Alkaline shock protein 23 from Anaerococcus poses a mixed chemical problem. The site addressed here combines a charged helix, acidic loop and strand residues, exposed backbone groups and a few hydrophobic side chains. A binder has to displace water from this surface and offer the polar groups it buries something in return.

The target sequence: MTESYNNENFAGEVSEYVVSDKVLAKITKKVVDNVDGVLDLQGGFFDNLTSSFSSDEQSTSGISINQADKDSVVEAGIILEYGKRAEEVFRNLDKAIKNEVKNLTGINVKAVKVNIVDILTKEEFNKKQRQEEAKEKEM

The starting design, a minibinder of 88 residues: NNSKKLPKDIAEKLLEAARDFAENGNEKGFFDMLDYAYEHMSDKLKKKFKILRKIAKEKLAATEPGSSVNFRVRNQILRAVRALLKAQ

Predicted starting complex, target first:
Amino acid sequence: MTESYNNENFAGEVSEYVVSDKVLAKITKKVVDNVDGVLDLQGGFFDNLTSSFSSDEQSTSGISINQADKDSVVEAGIILEYGKRAEEVFRNLDKAIKNEVKNLTGINVKAVKVNIVDILTKEEFNKKQRQEEAKEKEM
Amino acid sequence: NNSKKLPKDIAEKLLEAARDFAENGNEKGFFDMLDYAYEHMSDKLKKKFKILRKIAKEKLAATEPGSSVNFRVRNQILRAVRALLKAQ
């Protein structure tokens, strides 16, 4: 039973760092944004649209982090592009998330869980976006 | 007051035109529509748009045309510009 990080200075206080769920979600979001086959994260349309470039806060909708008992589990809900292989997209997400989190934070992600909540062509996705935008205008 | 803000219905038509240009692979048309919206933003929002536009061009250049990543970046850009227009 050991943590993946070590403090080699021991004088009654431990020198350490902790990576918040928010930081892990931001890293994960950046990784997912670069994986081919993902049209968007679940709930990406419902994110606060002002958070992308104009208010400095990135949305991490569709990403859930669980760091219970020193295990880090990353969950991501995605919309898969029709014609892409789900298994291949999953393997790419799993590898990329684990590598980037390890590279930037030293944390070994125990599991990456991907929920494919829809599969759409680019045209179907755009049609769905137009429908959601129309609902916003009526509200 | 005679502010030069774009009417809401015209702004939405410009964003839809930009989306249509992007769907047809017309990057110039895409940015032309965004630049037209920019001309009618407040000075504060114009500064934010200049930063966004530079990032957008660099991000798109880093993606393969026709890829899911390129498609996602284009949609992220449109969502960000729509957010800027709503903020004025």

At the outset, the binder's helix 1 faces target residues N126, R130 and E133, while helix 4 runs past target D33, L39 and D40. All structures and effects on binding described here come from computation, not experiment. Each design makes one or more replacements in the parent, meaning the best design so far, and is compared with it.

The predicted affinity conferred by D20->F trails that of the parent. Binder D20, in helix 1, forms a salt bridge with target R130, which phenylalanine cannot do. The new design yields no reliable model of the complex, so blaming the lost charge pair remains an inference. The starting design stays the parent.

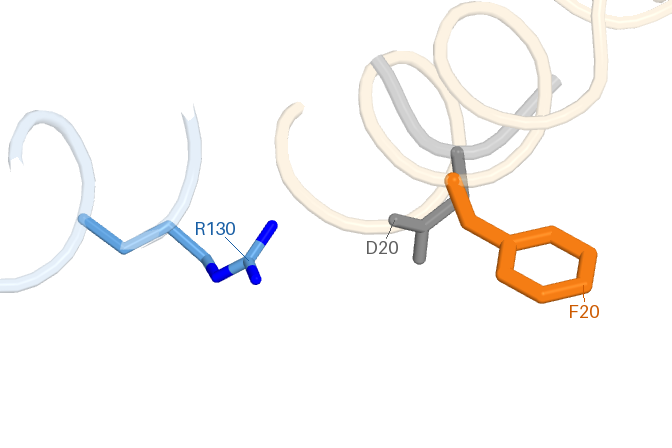
D20->F beside target R130, with the old side chain in gray, the new one in orange and target residues in blue. Dashes in these pictures mark polar contacts in a single prediction; the discussion ignores those that don't recur across predictions.

A80->G in the binder gives a predicted gain in binding. Both alanine and glycine at this helix 4 position only graze the target around L49, but their neighbors change: binder Q76 gains hydrogen bonds to target D47 and the L49 backbone, and binder R79 settles against target N48. Glycine usually costs a helix some stability, yet removing the methyl group may let this target segment draw closer. This design becomes the parent.

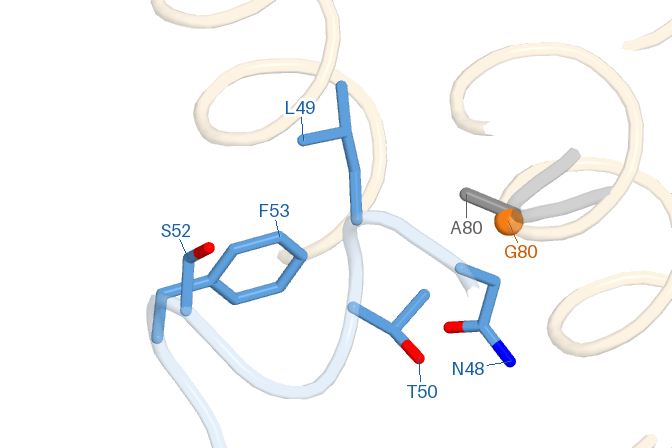
A80->G with target N48, L49, T50, S52 and F53.

Together, D20->W and R79->K are expected to weaken the complex. In the parent, binder D20 pairs with target R130, while R79 in helix 4 pairs with target D40 and hydrogen bonds to the backbone of target G44 and D47. With both replaced, the binder cannot be placed with confidence. Either change could be responsible, and neither is kept.

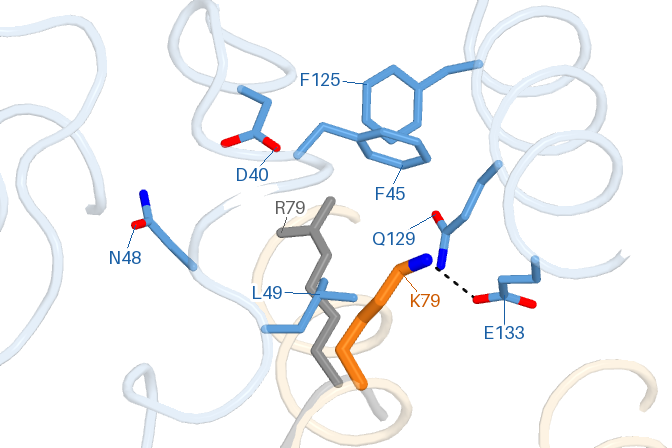
R79->K among target residues including D40, F45, N48 and L49.

Judged against the parent, D20->E with I77->T improves predicted binding. The longer E20 keeps the negative charge but only brushes target R130, against which binder R19 now packs. In helix 4, T77 makes as little contact with target L49 as isoleucine does. The contacts offer no clear explanation and cannot divide the credit, although they suggest that a salt bridge from position 20 is dispensable. Both replacements are carried forward.

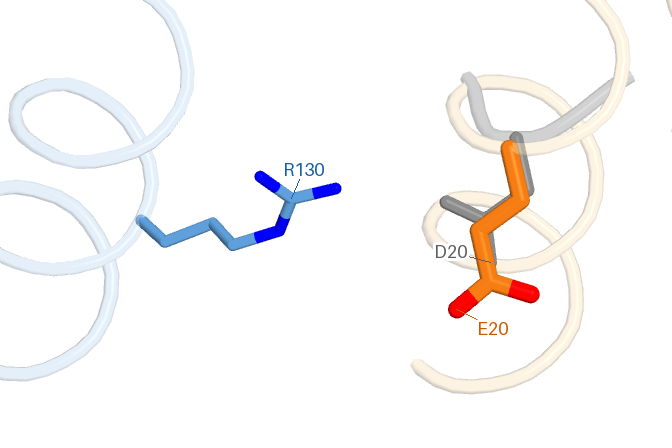
D20->E beside target R130.

The computed affinity conferred by N75->Y falls far below the parent's. The small asparagine in helix 4 hardly reaches target F125 and N126, whereas tyrosine packs against target F125 and Q129 and hydrogen bonds to the latter. However, binder R79 loses its salt bridge to target D40, S68 its hydrogen bond to target D36, and R72 its packing on target L39. The ring seems to win local contacts by unseating its neighbors, and it is discarded.

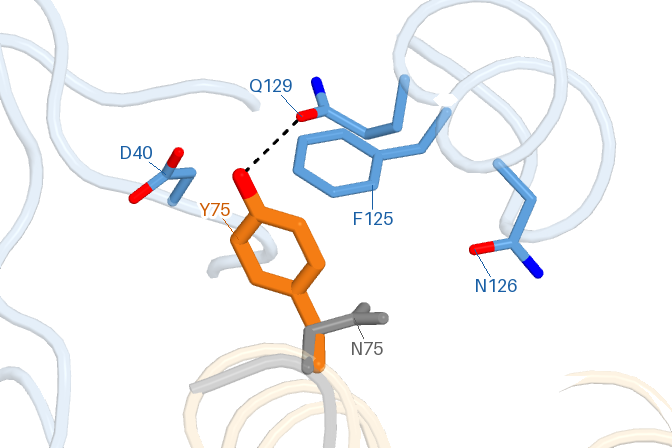
N75->Y with target D40, F125, N126 and Q129.

I10->T and N75->Y in the binder make for much poorer predicted binding. Position 10 in helix 1 has no lasting contact with the target as either residue. Y75 again lies against target F125 and Q129, and binder R79 again loses target D40. Since tyrosine alone shows the same disruption, it is the likelier cause. The parent stands.

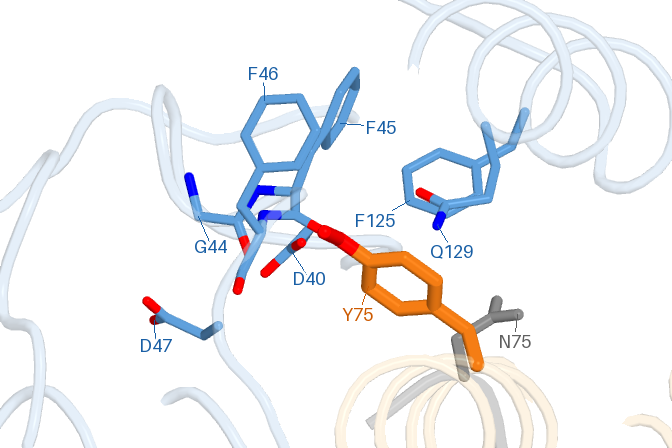
N75->Y among target residues including D40, F46, F125 and Q129.

Note that R19->K with A56->L is expected to weaken the complex greatly. Binder R19, in helix 1, packs against target N126 and R130 and forms a salt bridge with target E133, while A56 in helix 3 sits at the edge of target L49. Lysine has less reach than arginine and leucine needs more room than alanine, but no dependable structure emerges to show whether either matters. Both are dropped.

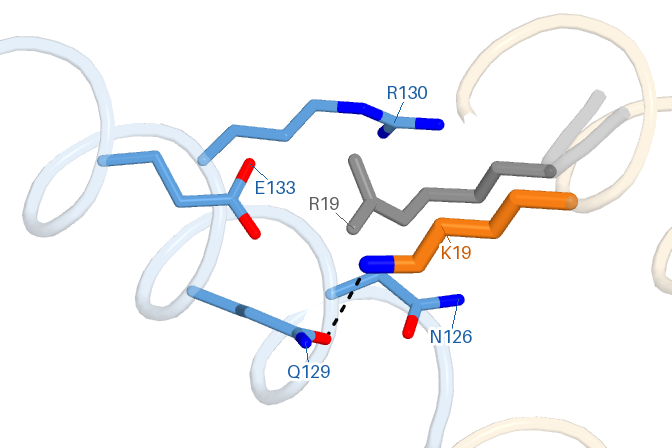
R19->K with target N126, Q129, R130 and E133.

Relative to the parent, L15->V diminishes predicted binding. Neither residue at this helix 1 position holds a contact with the target, so the interface does not explain the result. Valine is shorter and less suited to helices, which could affect the binder's own fold. Leucine stays.

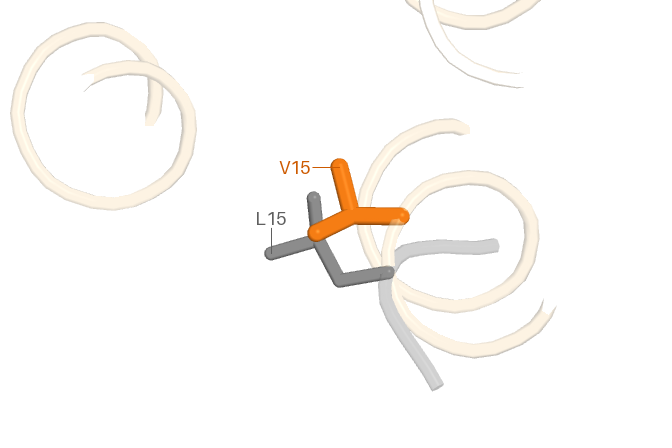
L15->V, with no target residue near enough to be drawn.

The modelled affinity conferred by G80->I is lower than the parent's. Where glycine skims target N48, isoleucine packs against target F46 and L49, but binder L52 loses its contact with target F53. Glycine thus outperforms both alanine and isoleucine, suggesting that clearance matters more here than added hydrophobic contact. G80 is retained.

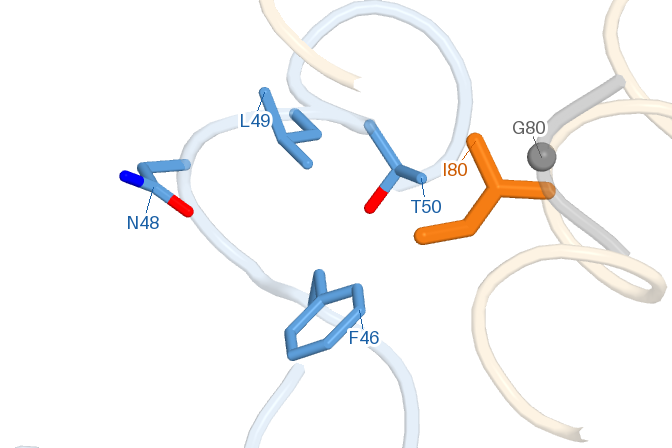
G80->I with target F46, N48, L49 and T50.

S67->D in the binder is predicted to give a far poorer complex. This serine, in the loop before helix 4, lies just within reach of target D36 and K122. Aspartate ends up close to D36, and repulsion between the two carboxylates plausibly accounts for the loss. Binder L52 also leaves target F53. The parent is unchanged.

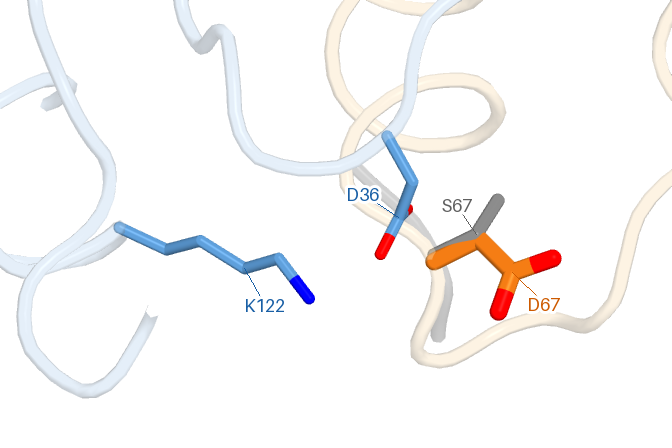
S67->D with target D36 and K122.

The pair E16->Y and R82->Q is expected to weaken the complex sharply. In helix 1, Y16 still packs against target R130 but lacks the glutamate's salt bridge to it. In helix 4, Q82 gives up the arginine's salt bridge to target E133 and scarcely meets that residue. Neutralizing both charges is a reasonable explanation, though their shares are unknown. Neither replacement survives.

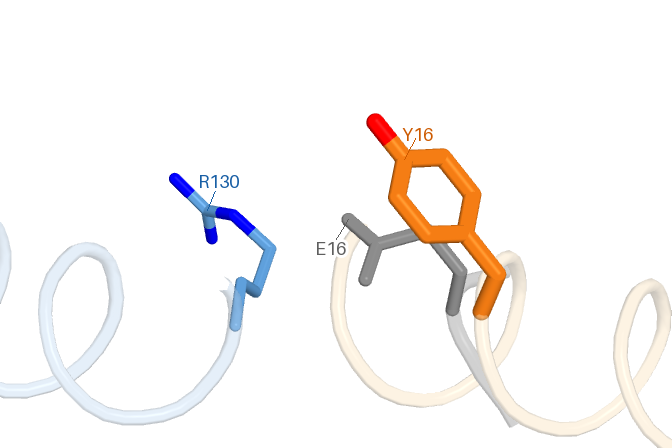
E16->Y beside target R130.

Judged against the parent, A11->K confers improved predicted binding. Position 11 in helix 1 makes no sustained target contact before or after, so any effect appears indirect. Binder R82 gains a salt bridge to target E136, E23 packs against target N126, and E12 is no longer close to the like-charged target E133. Binder E16 loses its salt bridge to target R130, so that pair seems inessential. This design is the new parent.

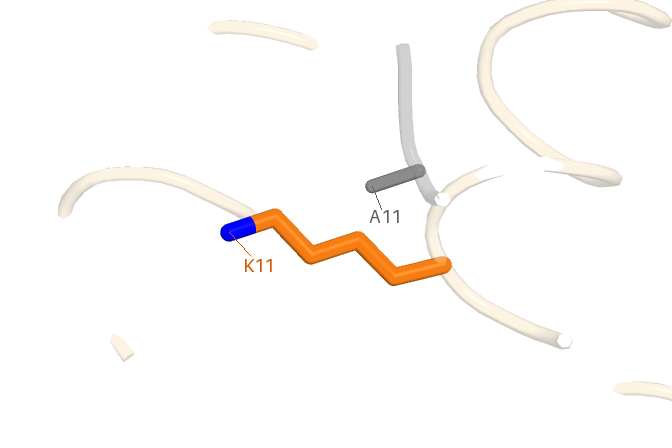
A11->K, with no target residue near enough to be drawn.

The predicted affinity conferred by R79->K, this time alone, trails the parent's by a wide margin. Arginine pairs with target D40, hydrogen bonds to the backbone of target G44, F45 and D47, and packs along that loop. Lysine retains only the packing on F45, and binder Q76 also loses its hydrogen bond to target D47. Charge alone appears insufficient: arginine's flat guanidinium group can serve several acceptors at once in a way that lysine's amine cannot match. R79 remains.

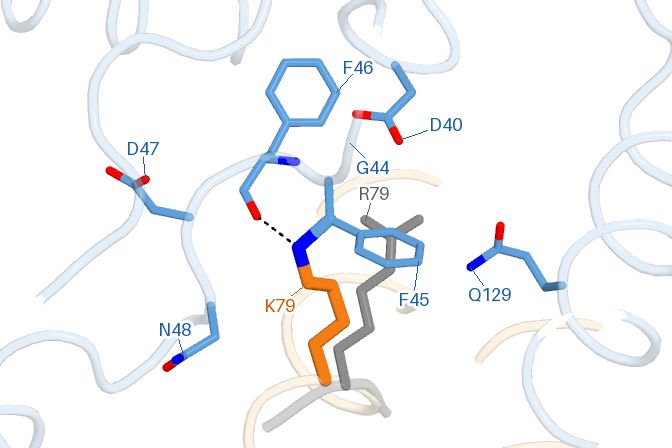
R79->K among target residues including D40, G44, F45, D47 and N48.

G66->L and R82->K in the binder yield poorer predicted binding. Loop position 66 keeps its hydrogen bond to target K122, which uses the binder's backbone. K82 pairs with target E133 only, whereas arginine also reaches target E136, and binder K86 loses E136 as well. The thinner charge network may be at fault, but a cost from replacing a flexible glycine cannot be excluded. Both are set aside.

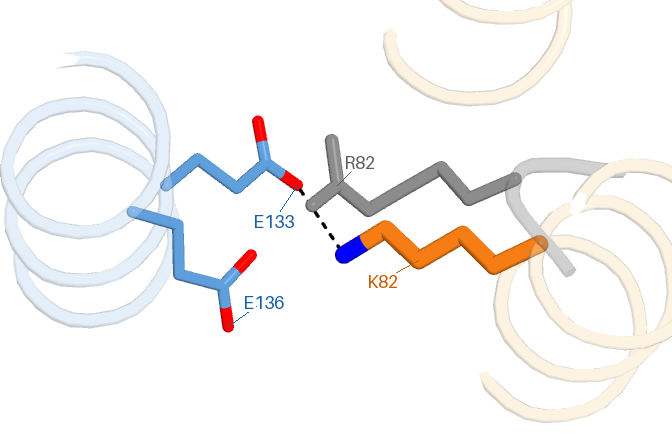
R82->K with target E133 and E136.

Note that R19->E is expected to weaken the complex considerably. Binder R19 sits close to the like-charged target R130, and glutamate turns that encounter into a salt bridge. However, it forfeits the pairing with target E133 and the packing on R130, while binder E23 loses its own salt bridge to R130. Arginine's wider network is apparently worth the nearby positive charge, and the parent keeps it.

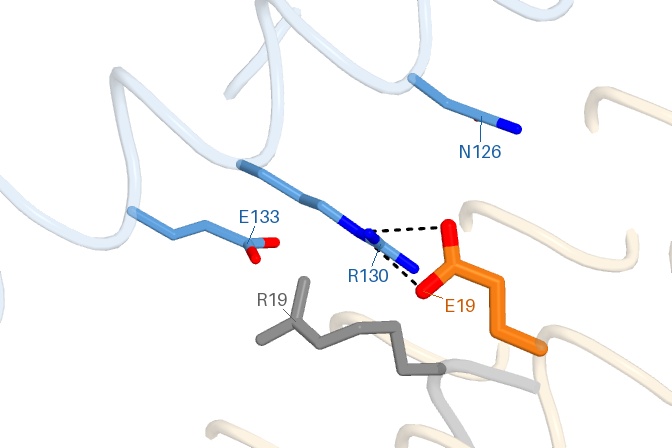
R19->E with target N126, R130 and E133.

Compared with the parent, E23->F confers greatly diminished predicted binding. Binder E23, in helix 1, packs against target N126 and forms a salt bridge with target R130. Phenylalanine packs against both but supplies no countercharge, and binder R19 loses its packing on R130. This polar patch seems to suit a carboxylate better than a ring, and the replacement is not adopted.

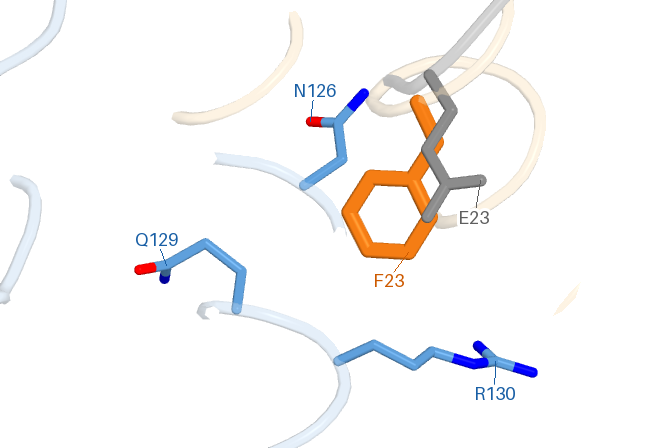
E23->F with target N126, Q129 and R130.

The best design overall carries A11->K, D20->E, I77->T and A80->G. It is predicted to bind far better than the starting design, with a confidently modelled interface.

Its sequence: NNSKKLPKDIKEKLLEAAREFAENGNEKGFFDMLDYAYEHMSDKLKKKFKILRKIAKEKLAATEPGSSVNFRVRNQTLRGVRALLKAQ

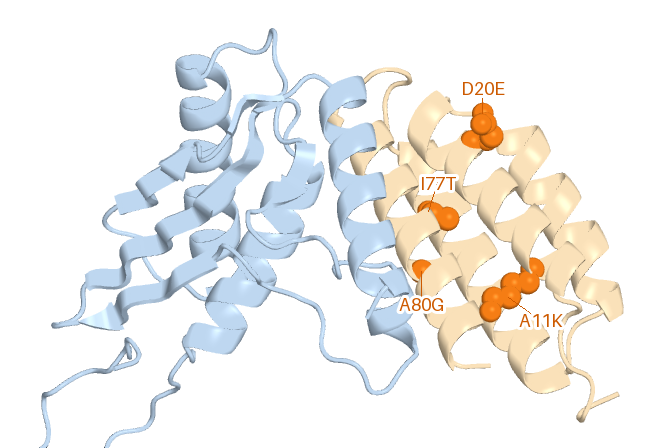
The final complex, with the target in pale blue, the binder in pale orange and side chains that differ from the start as orange spheres.

The predictions favor a binder that meets this target with arginines at three places: R79 for target D40 and the nearby loop backbone, R19 for target E133 and, less certainly, R82 for target E133 and E136. They favor glutamate at binder position 23, opposite target R130, glycine at 80 and the compact asparagine at 75. Lysine at 11 appears to help indirectly, and E20 and T77 are supported only as a pair.

Other modelled contacts go untested. Binder S68 hydrogen bonds to target D36 and E81, R72 to the backbone from target V32 to V38, and Q76 to target D47 and L49. Binder F71 packs against target L39 and F125, while the aliphatic I51, L52, I55 and L84 cover target L49 and F53.

The predictions argue against aromatic rings at binder positions 20, 23 and 75, bulk at 80, valine at 15, an acid at 19 or 67, and lysine in place of R79. On this surface, a new contact tends not to pay when it costs an existing polar network.